# Reading substitutions in a minibinder against CopC

The target is copper resistance protein CopC from Candidatus Rokubacteria bacterium.

Target sequence: MTVAPRLGPAVTLAALLAVGGAAGAHAFLERAEPRDGSVVREAPREVKLFFTERLEPAYSSARVVDAQGRTVDRGTSGVDRENRAMLRVPVPSLPSGVYKVLWRVLSVDAHITEGQVTFRVSAGP

Starting binder sequence: GDDDADDQFFQDDLYPPEEQQRRRLRRAFRDYPIRLFFMGRRFARGLATAQELRDHIRETTREFLQTLREILQ

The two are predicted to dock like this:
């Protein structure tokens, strides 16, 4: 049996890189603080989302919601002035629980992308 | 909270089906001109090629029409 599933991932990566060249690129989430799927013992003071492309501030935002879908961030998300590929989402002191970060950004290449990150704040002893 | 402010994000599952559909439509009508405007501006500033503009218009329009088709069933 000589079949390898090598074409799927490699073709997908090559296509993304080709689109990301001189033709402009979508802003994909590169990493988040807290990390997607993580458990943190200390509630963060803000969520940071790092993207592969620079963002248009006027149309890039995020929101943090709790397990009931209630908005819990301060309503002041924004693109960082010094790192235009980073979106900051200030939050108050979050109680223990599960949270989702819902984000929607417009890249400087005029592509809209959106997604979510989940993290959990664990209670101390 | 203001339900219109919540239309920006993926929480449609919290609403009845007819309201989910309306929210998706509202977002689509908002997003389509924004995507076209920013790509047009990018092209006008010399930061995109004519091919990139045509491809973006085609892609964006196809996605918009697909959304409308799903709503109209």
């Amino acid at each position: 049996m000589t079949v390898a599933p090598r074409l799927g991932p490699a073709v997908t990566l090559a296509a993304l890189l080709a689109v990301g060249g001189a033709a402009g690129a979508h802003a994909f989430l590169e990493r988040a603080e807290p990390r997607d799927g993580s458990v943190v013992r200390e509630a963060p003071r803000e969520v940071k989302l790092f993207f592969t492309e620079r963002l248009e501030p006027a149309y890039s935002s995020a929101r943090v919601v709790d397990a009931q879908g209630r908005t819990v961030d301060r309503g002041t998300s924004g693109v960082d002035r010094e790192n235009r590929a980073m979106l900051r989402v200030p939050v108050p002191s979050l109680p223990s629980g599960v949270y989702k970060v819902l984000w929607r950004v417009l890249s400087v290449d005029a592509h809209i992308t959106e997604g979510q990150v989940t993290f959990r704040v664990s209670a101390g002893p | 909270g203001d339900d219109d402010a919540d239309d920006q994000f993926f929480q449609d599952d919290l609403y009845p089906p007819e309201e989910q559909q309306r929210r998706r439509l509202r977002r689509a009508f908002r997003d389509y001109p924004i995507r076209l405007f920013f790509m047009g501006r990018r092209f006008a500033r010399g930061l995109a090629t004519a091919q990139e503009l045509r491809d973006h218009i085609r892609e964006t329009t196809r996605e918009f029409l697909q959304t409308l088709r799903e709503i109209l069933q």

Every structure and binding effect described here is computed rather than measured.

## F10E

Problem: Binder loop residue F10 rests against target E114. Which better describes the F10E mutant: a stronger or a weaker predicted binder than the parent sequence, meaning the best design so far?

Solution: Neither; predicted binding is about equal, and F10 stays. The mutant cannot be placed reliably on the target, so its contacts are unknown.

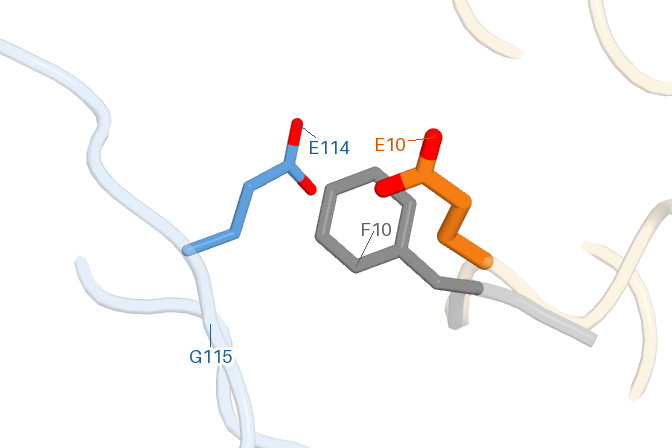
F10E overlaid on the parent's pose near target E114 and G115, with the old side chain gray, the new one orange and target residues blue. In every panel, a dashed line is a polar contact in that particular model; the discussion ignores those that don't recur across predictions.

## D6L

Problem: Binder loop residue D6 forms a salt bridge with target R63. Is D6L likely to gain or lose affinity?

Solution: Likely neither; predicted affinity holds, and D6 stays. Leucine cannot form that bridge, but the mutant's pose is too uncertain to show whether anything compensates.

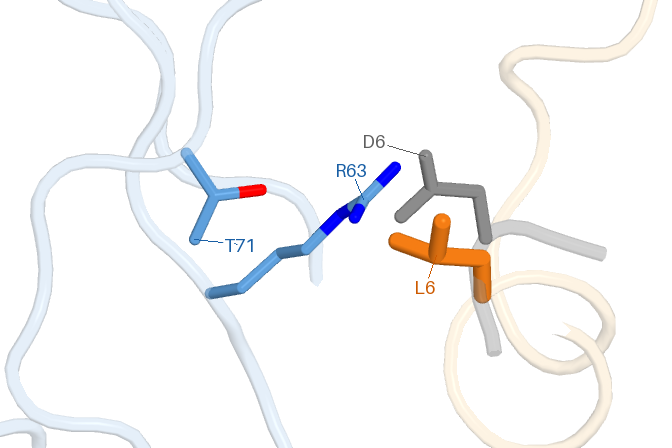
D6L beside target R63 and T71.

## L14I

Problem: Binder loop residue L14 has no consistent contact with the target. For binding, is L14I an upgrade or a downgrade?

Solution: Neither; it is a predicted sideways move, and L14 stays. That seems reasonable for a conservative substitution, although no dependable pose emerges.

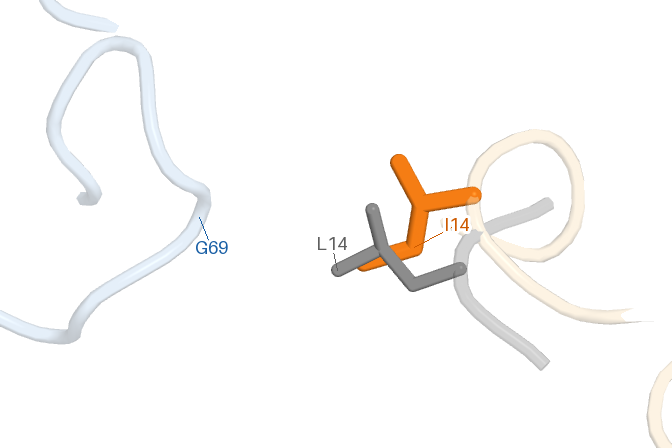
L14I with target G69.

## F38V

Problem: F38, in the binder's first helix, lies against target E56, Y59 and L106. Does F38V bind less well than the parent sequence?

Solution: No, it is predicted to bind better, and F38V is carried forward. V38 keeps the contacts with target E56 and Y59 and exchanges L106 for A110. Binder M39 also reaches target A110, while binder H56 leaves it. The smaller hydrophobic side chain may let the helix settle more comfortably.

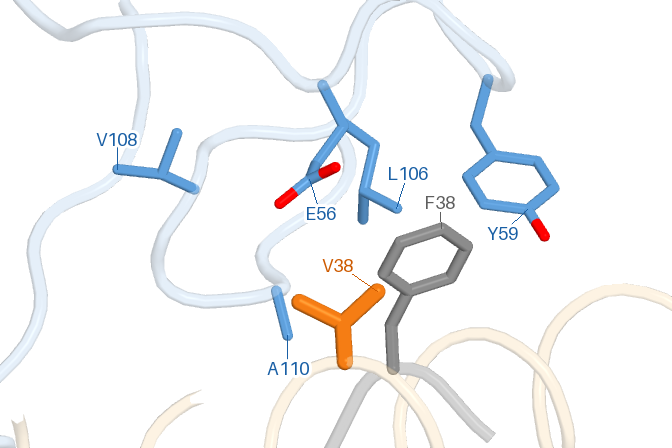
F38V among target E56, Y59, L106, V108 and A110.

## H56F

Problem: H56, in the binder's second helix, now touches target A23 and hydrogen-bonds to its backbone. Is H56F worth pursuing for binding?

Solution: Yes, modelled binding improves, and H56F joins the parent sequence. F56 sits against target A110, and binder V38 gains target L106. Contacts from binder F10 to target R104 and binder M39 to target A110 disappear. A nonpolar ring plausibly suits alanine's methyl group better than histidine does.

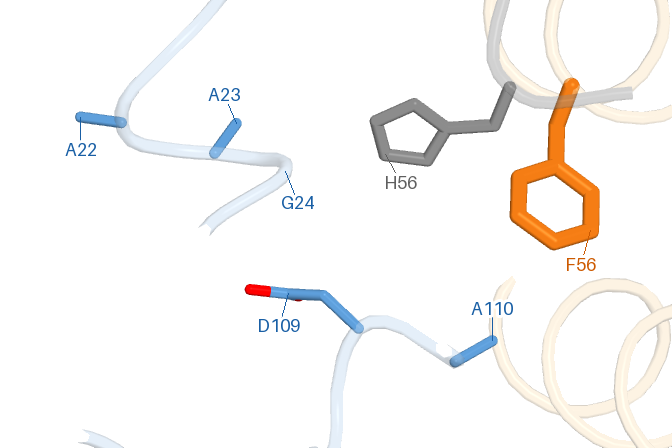
H56F with target A22, A23, G24, D109 and A110.

## D31S

Problem: D31, in the binder's first helix, forms a salt bridge with target R104 and touches I112. Predict the consequence of D31S for target engagement.

Solution: Weaker engagement is expected, so D31 stays. S31 only grazes those target residues, probably because serine lacks both the charge and the reach of aspartate.

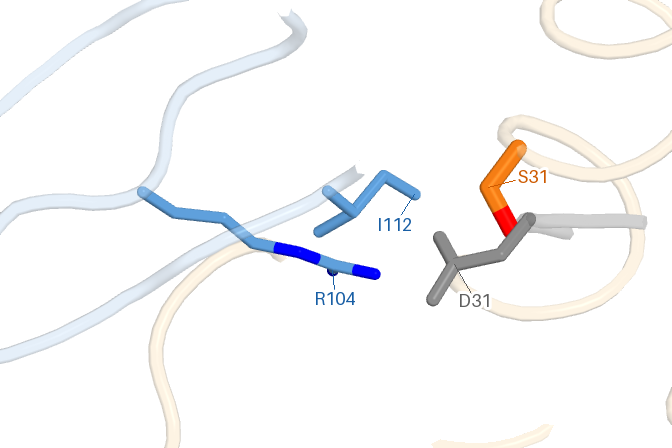
D31S beside target R104 and I112.

## D31N

Problem: D31N replaces the same binder aspartate, the partner of target R104 and I112. Is this mutant better described as a stronger or a weaker binder than the parent sequence?

Solution: A weaker one by prediction, and D31 again stays. N31 hydrogen-bonds to target R104 and still touches I112. Because asparagine is close to aspartate in size but neutral, the result suggests that the negative charge itself matters.

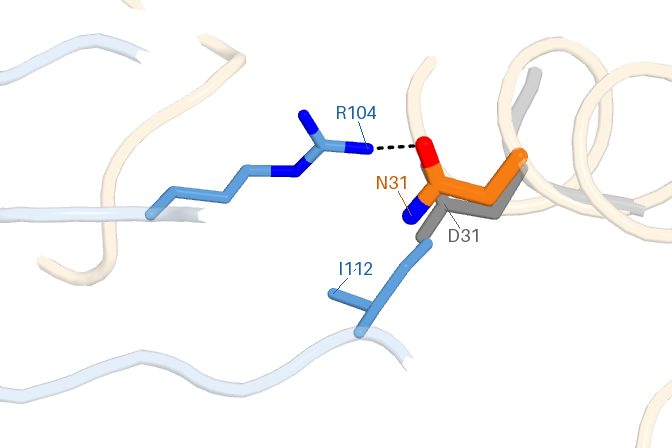
D31N beside target R104 and I112.

## Q8M, F10Y and R41H

Problem: In the binder's loop, Q8 makes a backbone hydrogen bond with target R104, and F10 touches target E114. First-helix R41 forms a salt bridge with target E56. Assess whether Q8M, F10Y and R41H together gain or lose affinity.

Solution: They are predicted to lose affinity, and none is kept. M8 merely brushes target R104, Y10 still meets E114, and H41 has no lasting target contact. The lost hydrogen bond and salt bridge are both plausible causes, but this mutant cannot separate them.

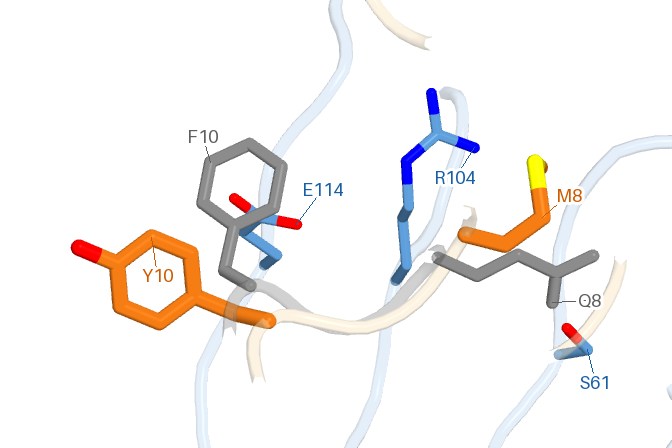
F10Y and Q8M with target S61, R104 and E114.

## Q8D, F10V and E18A

Problem: Binder loop residues Q8 and F10 contact target R104 and E114 respectively, while first-helix E18 has no regular target partner. Is combining Q8D, F10V and E18A an upgrade or a downgrade for binding?

Solution: A large predicted upgrade, and all three are carried forward. D8 lies against target R104 and forms a salt bridge with it, while V10 and A18 make no persistent target contact. The pose shifts, with binder D7 replacing D6 in the bridge to target R63. Binder F9 loses target S61, and binder Q11 loses target L102. The added charge pairing is an attractive explanation, though the gain belongs to the whole set.

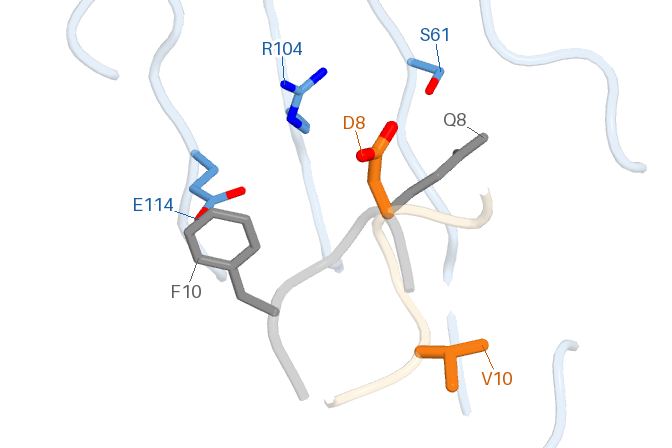
Q8D and F10V with target S61, R104 and E114.

## M39F, L47E and F56H

Problem: On the binder's helices, M39 touches target D109 and F56 touches target A110, while loop residue L47 has no stable target contact. Does a mutant with M39F, L47E and F56H bind less well than the parent sequence?

Solution: Yes, far less well in the prediction, and it is set aside. F39 and H56 only skim target D109 and A110, and E47 finds no partner. Binder F9 gains target S61 and binder V38 gains target L106, but binder D7 and D8 lose their salt bridges. Looser packing and lost charge pairs probably contribute, with no single substitution clearly responsible.

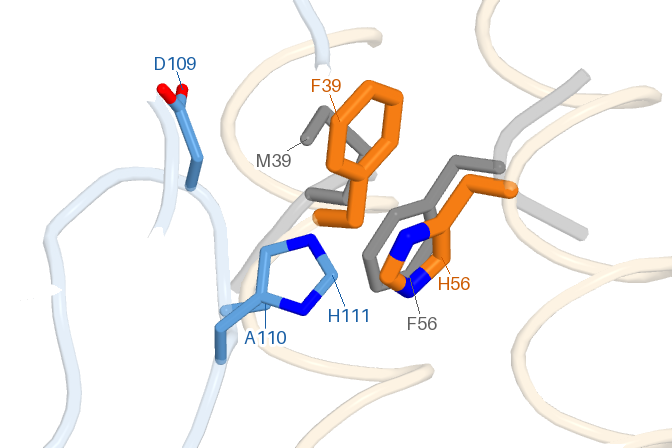
F56H and M39F near target D109, A110 and H111.

## D31W, R35W and R42N

Problem: In the binder's first helix, D31 pairs with target R104 and R42 with target D109. Binder R35 hydrogen-bonds to target H111 and the A110 backbone and, like D31, touches I112. Is combining D31W, R35W and R42N worth pursuing?

Solution: No, computed binding is far worse, and the parent sequence stands. No trustworthy pose is available to explain why. Removing these polar interactions while adding two bulky rings could disrupt the helix's binding face.

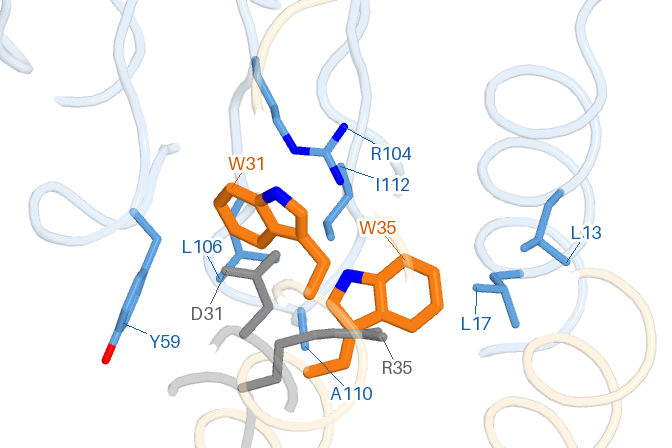
R35W and D31W with target L13, L17, Y59, R104, L106, A110 and I112.

## L14A

Problem: Binder loop residue L14 still lacks a consistent target contact. Predict the consequence of L14A for engagement.

Solution: Essentially no change is expected, and L14 stays. A14 also has no partner, suggesting that this side chain contributes little. Binder R42 comes near the like-charged target R54 without an evident penalty.

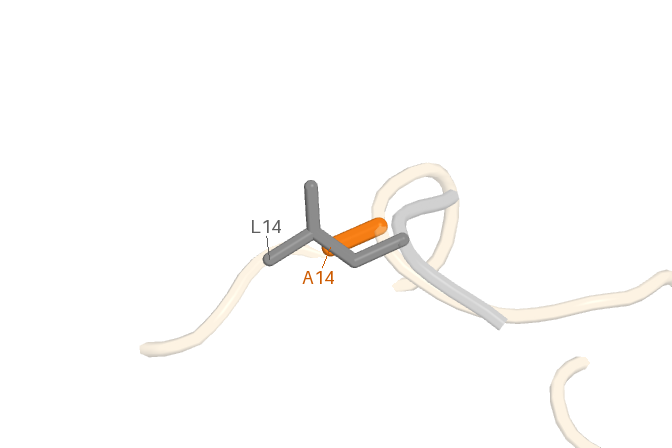
L14A, with no target residue close enough to draw.

## T49S

Problem: T49 sits in the loop between the binder's helices, without sustained target contact. Does T49S make a stronger or a weaker binder?

Solution: Neither; modelled binding is equivalent, and T49 stays. S49 remains off the interface, where losing a methyl group probably matters little.

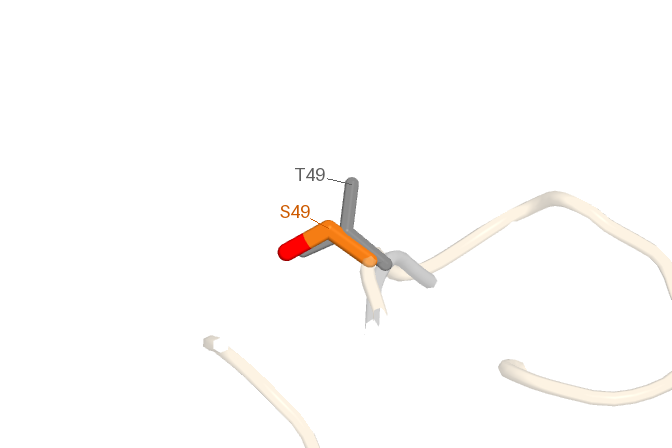
T49S, with no target residue within drawing distance.

## V38F

Problem: V38, in the binder's first helix, contacts target E56, Y59 and A110. Assess whether V38F is likely to gain or lose affinity.

Solution: It is predicted to lose affinity, so V38 stays. F38 touches target E56, Y59 and L106 but gives up A110. Valine is thus favored in two different sequence backgrounds, suggesting that this site suits a compact side chain.

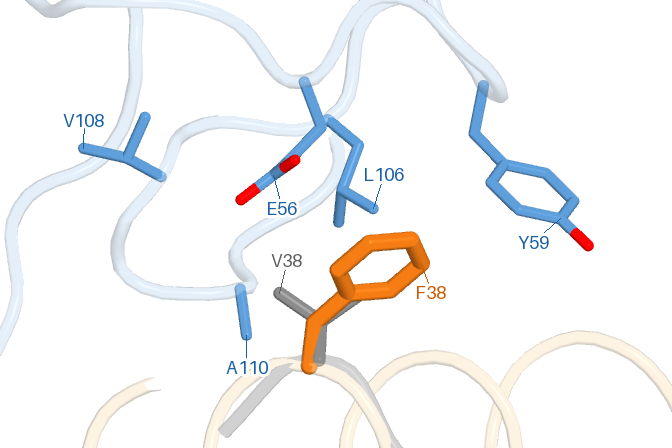
V38F among target E56, Y59, L106, V108 and A110.

## D8L

Problem: Binder loop residue D8 rests against target R104 and forms a salt bridge with it. For binding, is D8L an upgrade or a downgrade?

Solution: A large predicted downgrade, so D8 stays. L8 touches target R104 but cannot pair with its charge. Earlier contacts return: binder D6 replaces D7 at target R63, and binder F9 and V10 meet target S61 and E114 respectively. Binder M39 loses target D109. This single substitution supports the inference that the charge on D8 holds the loop in its favored arrangement.

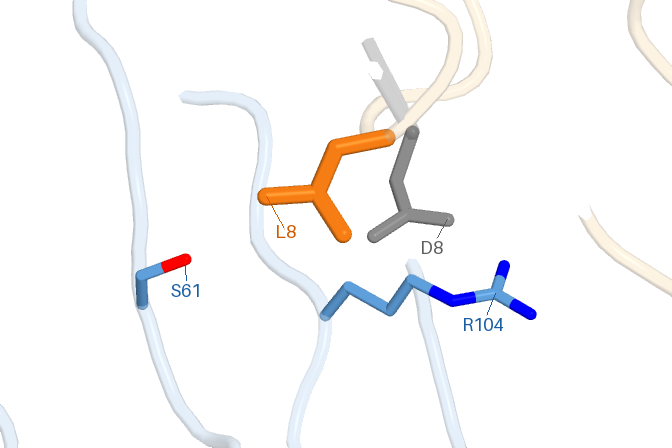
D8L beside target S61 and R104.

## R35F, V38Y and F56W

Problem: Binder helix residues R35, V38 and F56 all contact target A110. R35 also engages target H111 and I112, and V38 meets target E56 and Y59. Does a mutant with R35F, V38Y and F56W bind less well than the parent sequence?

Solution: Yes, predicted binding is far weaker, and none is kept. The mutant's placement is unresolved, so contacts cannot explain the loss. Crowding around target A110 and removal of the arginine's hydrogen bonds are possibilities.

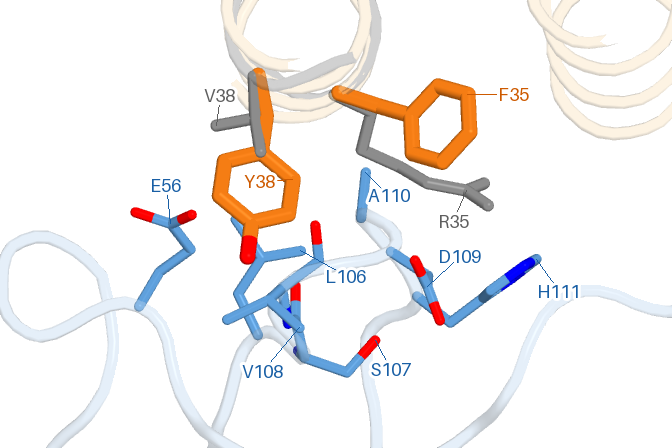
V38Y and R35F overlaid on the parent's pose, with target E56, L106, S107, V108, D109, A110 and H111.

## G1D

Problem: G1 begins the binder's N-terminal loop and has no regular target contact. Is G1D worth pursuing?

Solution: Not for binding, which is predicted to be about unchanged, so G1 stays. D1 finds no target partner, suggesting that extra negative charge needs suitable placement to help.

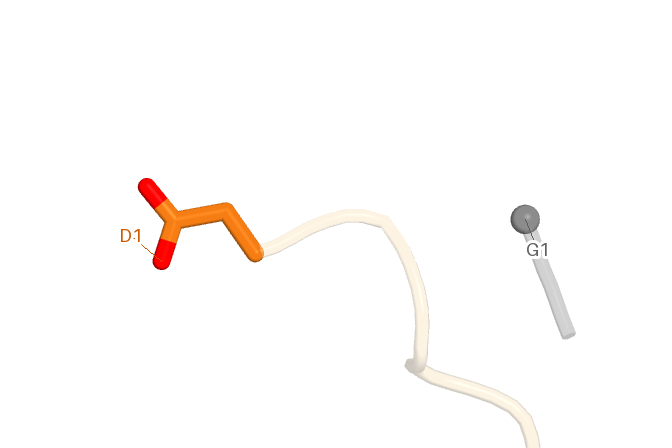
G1D with the parent binder overlaid on the mutant's pose and no target residue near enough to draw.

## What the predictions favor against CopC

The best design carries Q8D, F10V, E18A, F38V and H56F. It is predicted to bind far better than the starting binder, with a confidently modelled interface.

Final binder sequence: GDDDADDDFVQDDLYPPAEQQRRRLRRAFRDYPIRLFVMGRRFARGLATAQELRDFIRETTREFLQTLREILQ

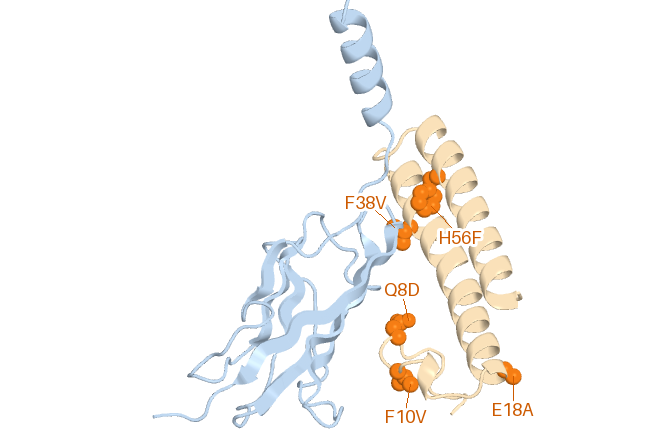
The final complex, with the target pale blue, the binder pale orange and side chains that differ from the start as orange spheres.

The predictions favor acidic side chains facing the arginines on the target's strands. Binder D8 and D31 both pair with target R104, and every neutral replacement tried weakens predicted binding. Binder D7 pairs with target R63, while binder F9 lies across target A62, R63, L102, W103 and R104, though neither is tested by substitution.

Around target A110, the predictions favor nonpolar side chains of suitable size: compact valine at binder position 38 and phenylalanine at 56. Binder I34 and M39 add contacts with target Y59 and D109 respectively. Arginines supply the nearby polar interactions, with binder R35 hydrogen-bonding to target H111 and the A110 backbone, R41 pairing with target E56, and R42 with target D109. Their individual value is less certain because they change only in combined mutants.

The substitutions tried at binder positions 1, 14 and 49 make little predicted difference. The predictions argue against neutralizing binder D8 or D31, placing an aromatic ring at position 38, or loading the binding face of the helices with several bulky rings at once.